Biochemist: The site on this bacterial endonuclease has a distinctive glutamate, set on a helix beside an aspartate and among hydrophobic side chains. The binder is an antibody Fv, numbered sequentially along each chain.

The target is: MEFTKEELTEARRQIASTIHKLRETVKTLEGKERPERYKAQITLAARRIKAFEIAVSLIEDALAEREMGTGRG

The starting Fv is: VH: QVQLVQSGAEVKKPGASVKVSCKASGYTFTLYRIHWVRQAPGQGLEWIGYINRTSGKPYYNQKFKNRVTMTRDTSTSTAYMELSRLRSEDTAVYYCAREAVDYELNSRYFDIWGQGTTLTVSS VL: DIQMTQSPSSLSASVGDRVTITCKASQSLESDGVNYLNWYQQKPGKAPKLLIYAADILQSGVPSRFSGSGSGTDFTLTISPVQAEDFATYYCQQDLNYRVTFGAGTKLELK

Computed backbone of the complex, before any changes:
Amino acid sequence: MEFTKEELTEARRQIASTIHKLRETVKTLEGKERPERYKAQITLAARRIKAFEIAVSLIEDALAEREMGTGRG
Amino acid sequence: QVQLVQSGAEVKKPGASVKVSCKASGYTFTLYRIHWVRQAPGQGLEWIGYINRTSGKPYYNQKFKNRVTMTRDTSTSTAYMELSRLRSEDTAVYYCAREAVDYELNSRYFDIWGQGTTLTVSS
Amino acid sequence: DIQMTQSPSSLSASVGDRVTITCKASQSLESDGVNYLNWYQQKPGKAPKLLIYAADILQSGVPSRFSGSGSGTDFTLTISPVQAEDFATYYCQQDLNYRVTFGAGTKLELK
Repeated sequence: MEFTKEELTEARRQIASTIHKLRETVKTLEGKERPERYKAQITLAARRIKAFEIAVSLIEDALAEREMGTGRG
Repeated sequence: QVQLVQSGAEVKKPGASVKVSCKASGYTFTLYRIHWVRQAPGQGLEWIGYINRTSGKPYYNQKFKNRVTMTRDTSTSTAYMELSRLRSEDTAVYYCAREAVDYELNSRYFDIWGQGTTLTVSS
Repeated sequence: DIQMTQSPSSLSASVGDRVTITCKASQSLESDGVNYLNWYQQKPGKAPKLLIYAADILQSGVPSRFSGSGSGTDFTLTISPVQAEDFATYYCQQDLNYRVTFGAGTKLELK
């Protein structure tokens, strides 16, 4: 299954927006007076951020292949 | 805490090879691309290529494609660049740099650089 | 490949001056309202340091006397007021695509 450049770019944009929201959630929870009460929520958000960053990296590799990896000269 | 530490200076003769290391610490190595950039004495910055984060697949500036090999070792969080068939014009400082991404803008930039590795190629 | 032309190649300034450095790209660096142009500072014997990304966004920890502007093919780095520690060479770099290119640099010399 092959995806278009436009599909990959849109997927990256949507996942990036989600990462941003998760990072803001972590900032909010860490800024509370007793952040140790939110340790489980912070850990879950961090794990989700990492998972989405992996997905973005794979999408970006696919996009880079289109620009760099033709090899045919 | 986030840093890239490069191997020490090298002196080589024409025709030899050099392998420069770049050890990462303070972050998840496989989530960021590592680029290599060089700077000849008194000159500007010249991009050599990068190695992909999870796959380890390299992409090279065509100028160097037949002489450069980029690899990485994820168990030691270390990137490597090897340059072969050295010439005197390869004399330069070689930097590794981490590519960061602003996900809202899809903007890329080099936010962390190694200290540089000086290569001198002379007879 | 996208050619990046910086001017001037060097300039001298006094502390307190306003300094303007330009960077021109051989094709537009704008996509979806974002301009993919970065600025770096390099002091002698040191690695480059990021100042500005996306043409006008100041990197965390960079003094507000640095600012970026421009769009499309024409970009400007402004330092106002210049401080003694700003003696360095400045590079623009495009990130529109994955084939990275830099300008040739602009050396700022303080009296």

Structural biologist: That glutamate is target E60. I'll label binder residues heavy or light; all others belong to the target. Every structure and binding verdict here comes from computation rather than experiment. Each trial mutates the parent sequence, meaning the best design so far.

Biochemist: Where does heavy N52H fall: stronger binder, weaker binder, or no change?

Structural biologist: Weaker, by prediction. The asparagine rests against target D61, whereas the histidine variant cannot be placed reliably. The ring may be too bulky there.

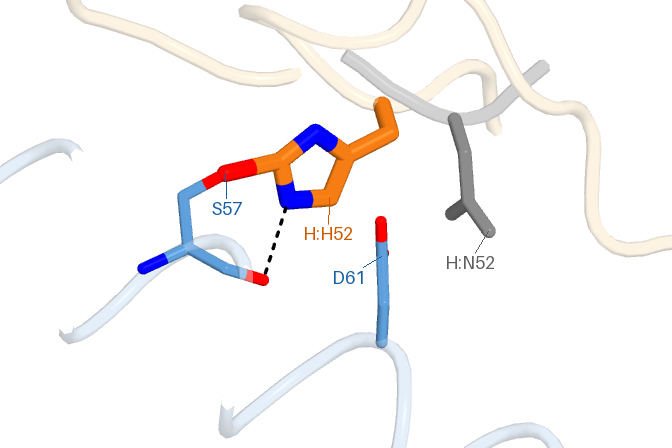
Heavy N52H near target S57 and D61, with the old side chain gray, the new one orange and target residues blue. Throughout, dashed lines are the polar contacts of just the one model drawn; the text counts only contacts that most of the models share.

Biochemist: Is light D32S an upgrade?

Structural biologist: More of a predicted sidegrade, so it isn't kept. Serine gives up a salt bridge to target R13, and heavy Y103 loses contact with R23. That bridge seems dispensable.

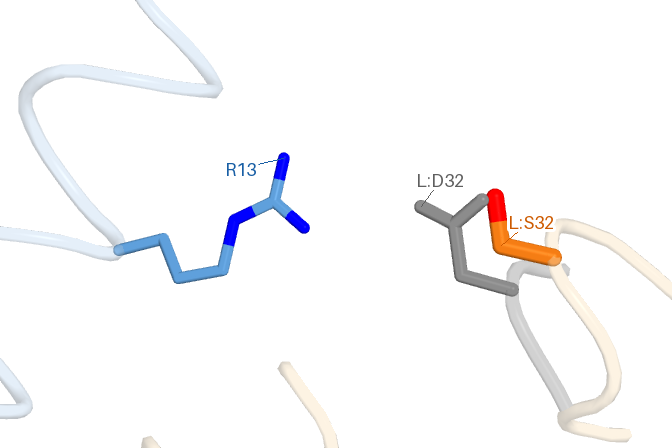
Light D32S beside target R13.

Biochemist: Does heavy V101L with light S31D/N97Q bind more tightly than the parent sequence?

Structural biologist: Yes, it is predicted to, and all three mutations carry forward. Light Q97 settles against target E67, which the shorter asparagine only brushes, and light R99 gains a backbone hydrogen bond to E67. Heavy 101 goes from grazing E60 to grazing V56, while light 31 makes no lasting contact either way. Glutamine's reach may help, but no single mutation can take the credit.

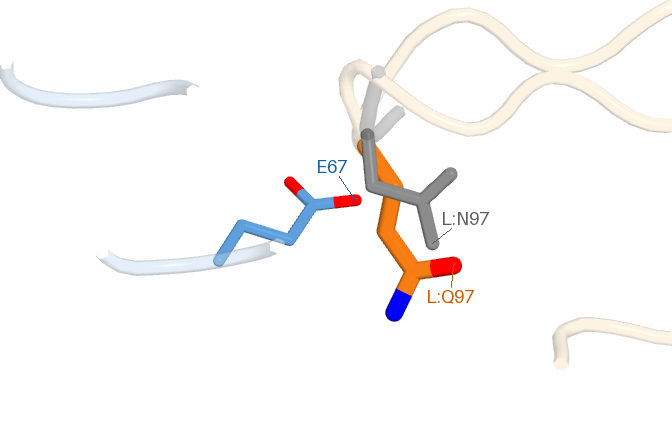
Light N97Q beside target E67.

Biochemist: How would you sort light Y98L: stronger, weaker or unchanged?

Structural biologist: Weaker, as modelled. Tyrosine lies across target E60, L63, A64 and E67 and hydrogen-bonds to R12 and E60. Leucine retains only A64 and E67, including the backbone hydrogen bond to E67, while light R99 loses its own. Leucine probably covers this helix less well than a ring.

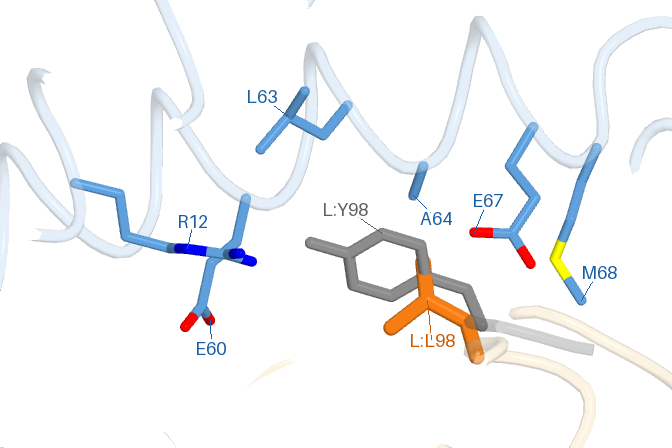
Light Y98L among target R12, E60, L63, A64, E67 and M68.

Biochemist: Would light R99E be an upgrade?

Structural biologist: No, a predicted downgrade. Arginine leans on target M68 and makes a backbone hydrogen bond to E67; the variant has no dependable pose. Losing the long, positive side chain may be the cost, perhaps compounded by placing an acid near E67.

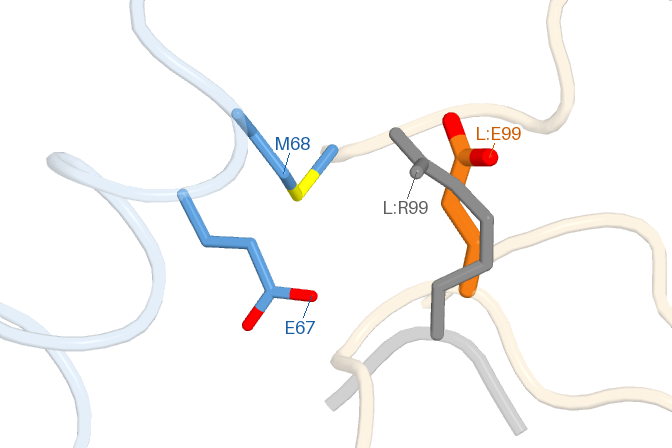
Light R99E near target E67 and M68.

Biochemist: Does light Y98K tighten binding?

Structural biologist: No, predicted binding is far weaker. The variant's placement is uncertain, so its contacts are unknown. A flexible, charged lysine is presumably a poor substitute for a ring over hydrophobic target L63 and A64.

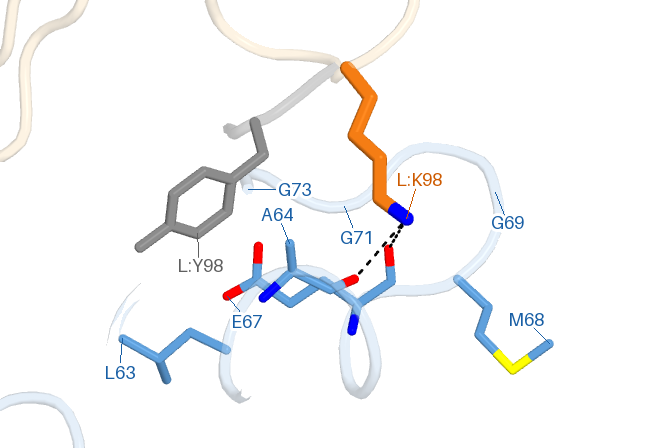
Light Y98K with target L63, A64, E67 and M68.

Biochemist: And light Y98R: stronger, weaker or no change?

Structural biologist: Far weaker in the prediction, again without a trustworthy pose. Arginine has a flat tip and donates hydrogen bonds, yet apparently cannot replace tyrosine's packing, even with target E60 and E67 nearby.

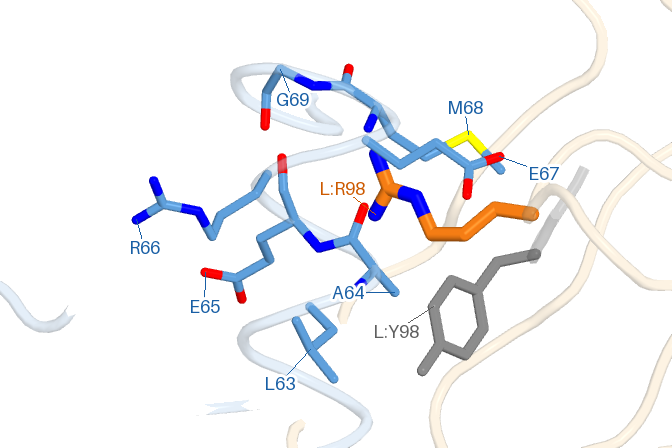
Light Y98R, laid onto the earlier design's pose, near target L63, A64, E67 and M68.

Biochemist: Is heavy N52T an upgrade?

Structural biologist: A computed sidegrade, so the parent sequence stands. Threonine lets go of target D61. Elsewhere, gains such as a salt bridge from heavy E104 to R23 accompany losses such as heavy Y103's contacts with A16 and R23. Compared with histidine, a small side chain seems easier to accommodate.

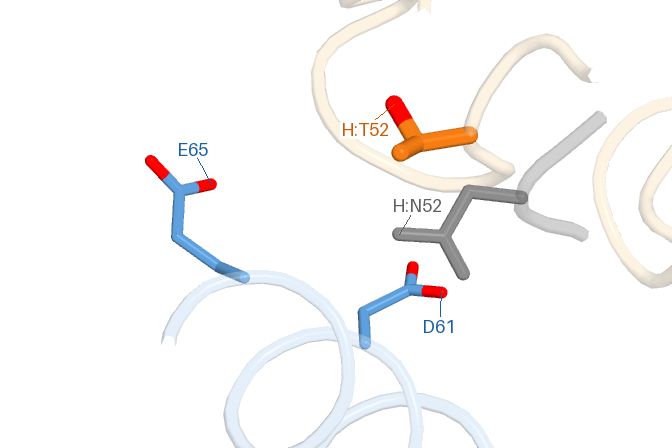
Heavy N52T near target D61 and E65.

Biochemist: Does light Y98F bind more tightly than the parent sequence?

Structural biologist: No, predicted binding is essentially unchanged, and tyrosine stays. Phenylalanine loses the hydroxyl's hydrogen bonds to target R12 and E60 but still covers E60, L63, A64 and E67. Given the leucine, lysine and arginine results, the aromatic ring appears to be what counts.

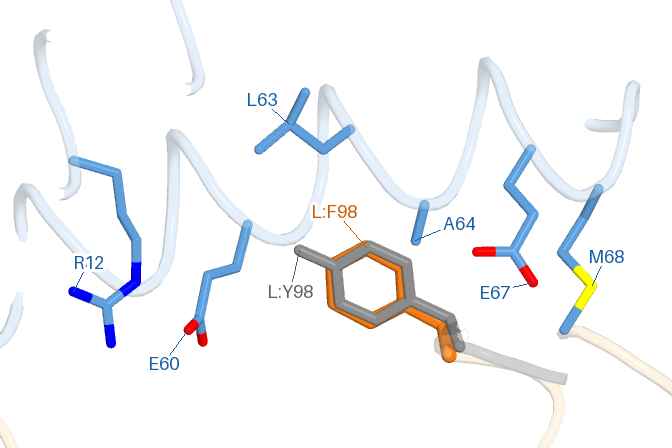
Light Y98F among target R12, E60, L63, A64, E67 and M68.

Biochemist: Which bin for heavy Y103F: stronger, weaker or unchanged?

Structural biologist: Stronger, as predicted by the modelling, and it joins the parent sequence. Tyrosine touches target A16, I19, R23 and V56; phenylalanine sits against I19, E53 and V56. Heavy E104 also gains a salt bridge to R23, and heavy Y50 meets M68. Removing the hydroxyl may suit this partly hydrophobic patch and free R23 to pair with heavy E104.

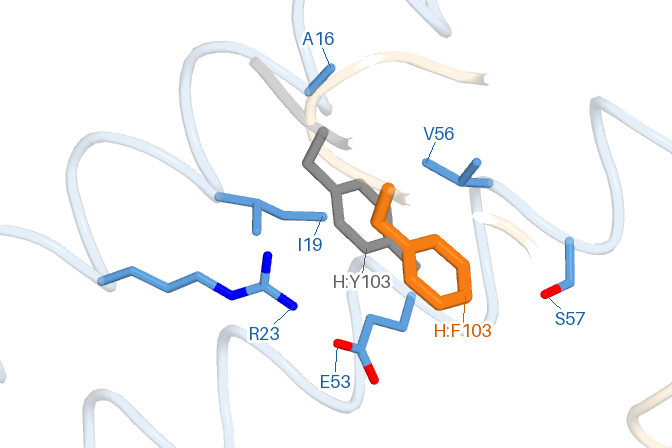
Heavy Y103F among target A16, I19, R23, E53, V56 and S57.

Biochemist: Does light R99N count as an upgrade?

Structural biologist: No, a modelled downgrade. Asparagine loses arginine's contact with target M68, and the binder shifts. Heavy R33 releases D61 and the E60 backbone, while heavy R53 pairs with E60 but approaches the similarly charged R12. Since a neutral replacement also suffers, repulsion alone probably doesn't explain the earlier glutamate result.

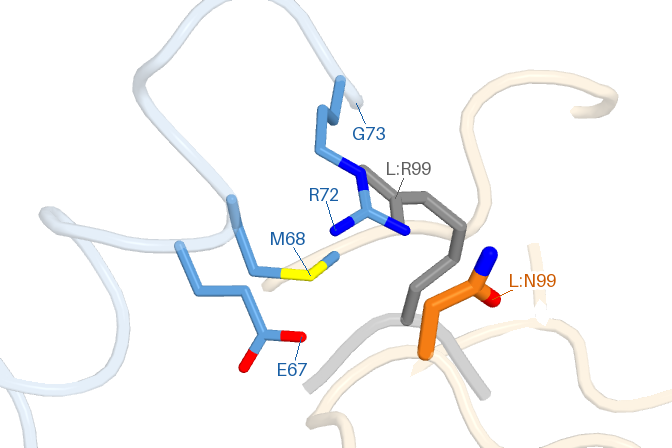
Light R99N with target E67, M68, R72 and G73.

Biochemist: Is binding tighter with heavy T54N?

Structural biologist: No, it is expected to be about the same, and threonine remains. Threonine contacts target L58 and hydrogen-bonds to D61, whereas asparagine only skims both. The contacts don't explain why this costs so little.

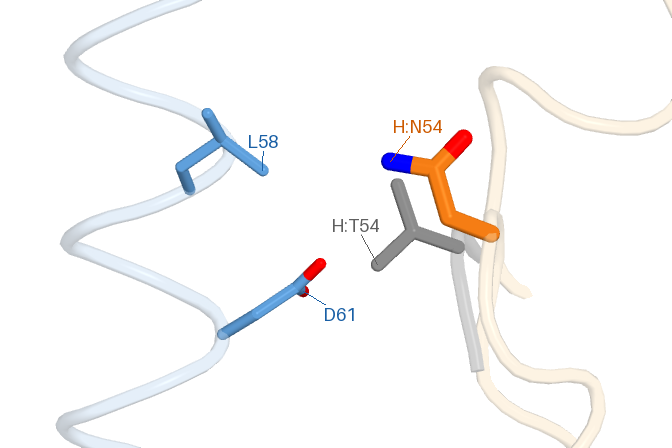
Heavy T54N beside target L58 and D61.

Biochemist: Sort heavy N106L for me: stronger, weaker or no change?

Structural biologist: A stronger predicted binder, and the mutation is kept. Asparagine lies against target R12; leucine also reaches A16. A nonpolar side chain plausibly suits alanine's methyl group and arginine's hydrocarbon stem. The gain comes despite heavy Y50 leaving M68 and heavy K57 losing its salt bridge to E65.

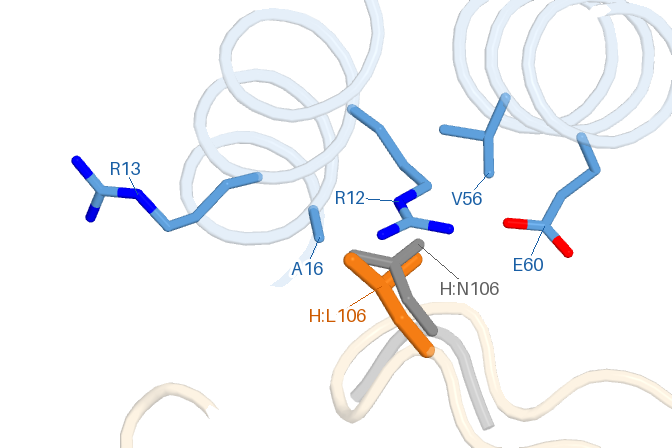
Heavy N106L with target R12, R13, A16, V56 and E60.

Biochemist: Is heavy N52T with light D32F/D56S an upgrade?

Structural biologist: A predicted sidegrade, and none of them is retained. Heavy T52 drops asparagine's contacts with target D61, light F32 replaces the R13 salt bridge with packing, and light 56 has no stable contact before or after. Heavy K57 regains its bridge to E65. The individual effects may be small or may cancel.

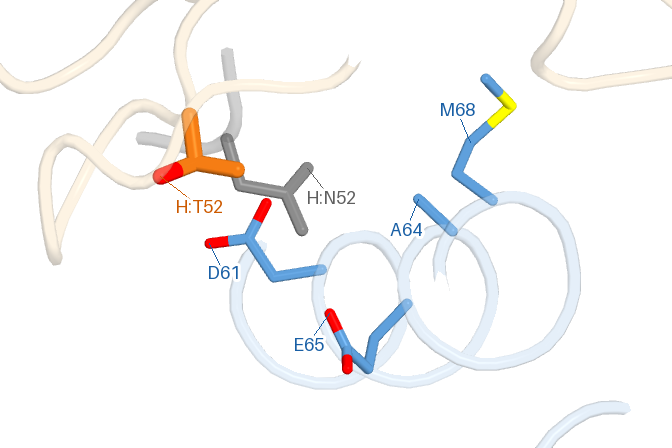
Heavy N52T near target D61, A64, E65 and M68.

Biochemist: Does heavy R108A hold the target more tightly?

Structural biologist: No, computed binding is far weaker. Alanine removes a positive charge close to target R12, but also the salt bridge to E60, and light R99 loses a bridge to E67. Pairing with E60 seems to outweigh any repulsion from R12.

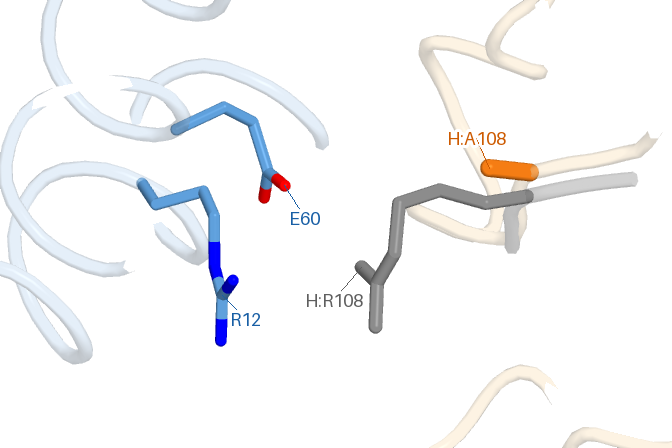
Heavy R108A with target R12 and E60.

Biochemist: Where does heavy R53H/T54H/E104N land: stronger, weaker or unchanged?

Structural biologist: Weaker, by prediction. Heavy H53 loses arginine's salt bridge to target D61 and its hydrogen bond to the S57 backbone. Heavy H54 trades L58 and D61 for I54 and S57. Heavy N104 still touches H20 but loses the hydrogen bond to it and the bridge to R23. The binder shifts, with heavy R33 switching its salt bridge from D61 to E60. Lost charge pairs are a plausible cause, though the mutations can't be judged separately.

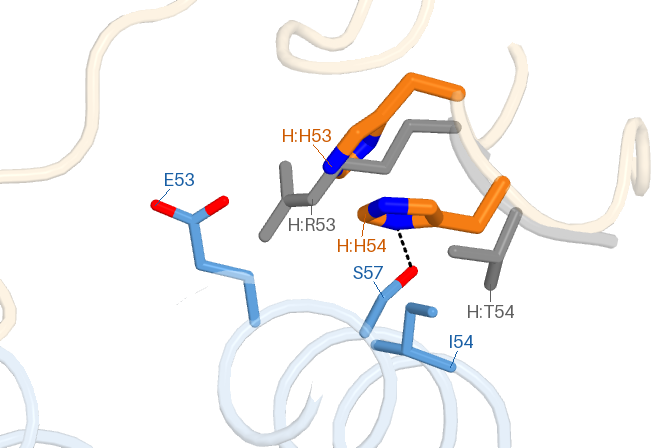
Heavy R53H/T54H near target E53, I54 and S57, with the old binder laid onto the new pose.

Biochemist: Which design is best overall?

Structural biologist: The one carrying heavy V101L/Y103F/N106L and light S31D/N97Q. It is predicted to bind far better than the start, with a confidently modelled interface.

Its sequence is: VH: QVQLVQSGAEVKKPGASVKVSCKASGYTFTLYRIHWVRQAPGQGLEWIGYINRTSGKPYYNQKFKNRVTMTRDTSTSTAYMELSRLRSEDTAVYYCAREALDFELLSRYFDIWGQGTTLTVSS VL: DIQMTQSPSSLSASVGDRVTITCKASQSLEDDGVNYLNWYQQKPGKAPKLLIYAADILQSGVPSRFSGSGSGTDFTLTISPVQAEDFATYYCQQDLQYRVTFGAGTKLELK

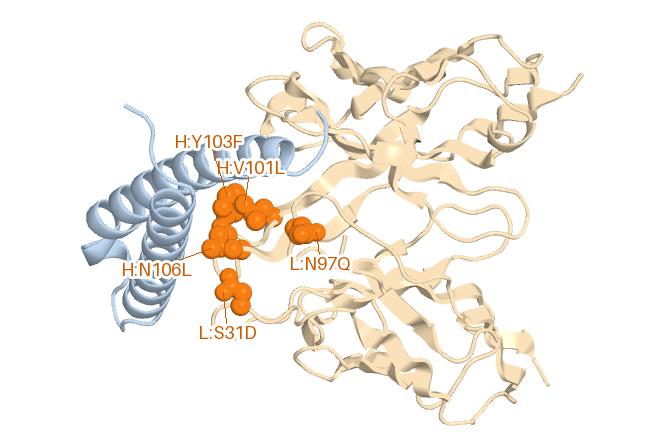
The whole final complex, with the target pale blue, the binder pale orange and side chains that differ from the start as orange spheres.

Biochemist: So what does this target want from a binder?

Structural biologist: The predictions most clearly favor arginine at heavy 108, paired with target E60, and an aromatic ring at light 98, tyrosine or phenylalanine, over L63 and A64. They also favor hydrophobic side chains in the third heavy loop: phenylalanine at heavy 103 against E53 and V56, and leucine at heavy 106 against R12 and A16.

Around these, the favored design keeps light R99 and light Q97 on target E67, heavy R33 and heavy R53 paired with D61, and heavy E104 on H20 and R23, although only light R99 among them is varied alone. Light 32 and heavy 54 look more forgiving.

The predictions argue against leucine or a positive charge at light 98, glutamate or asparagine at light 99, a bulky histidine at heavy 52, and trimming away the heavy 108 arginine that meets target E60.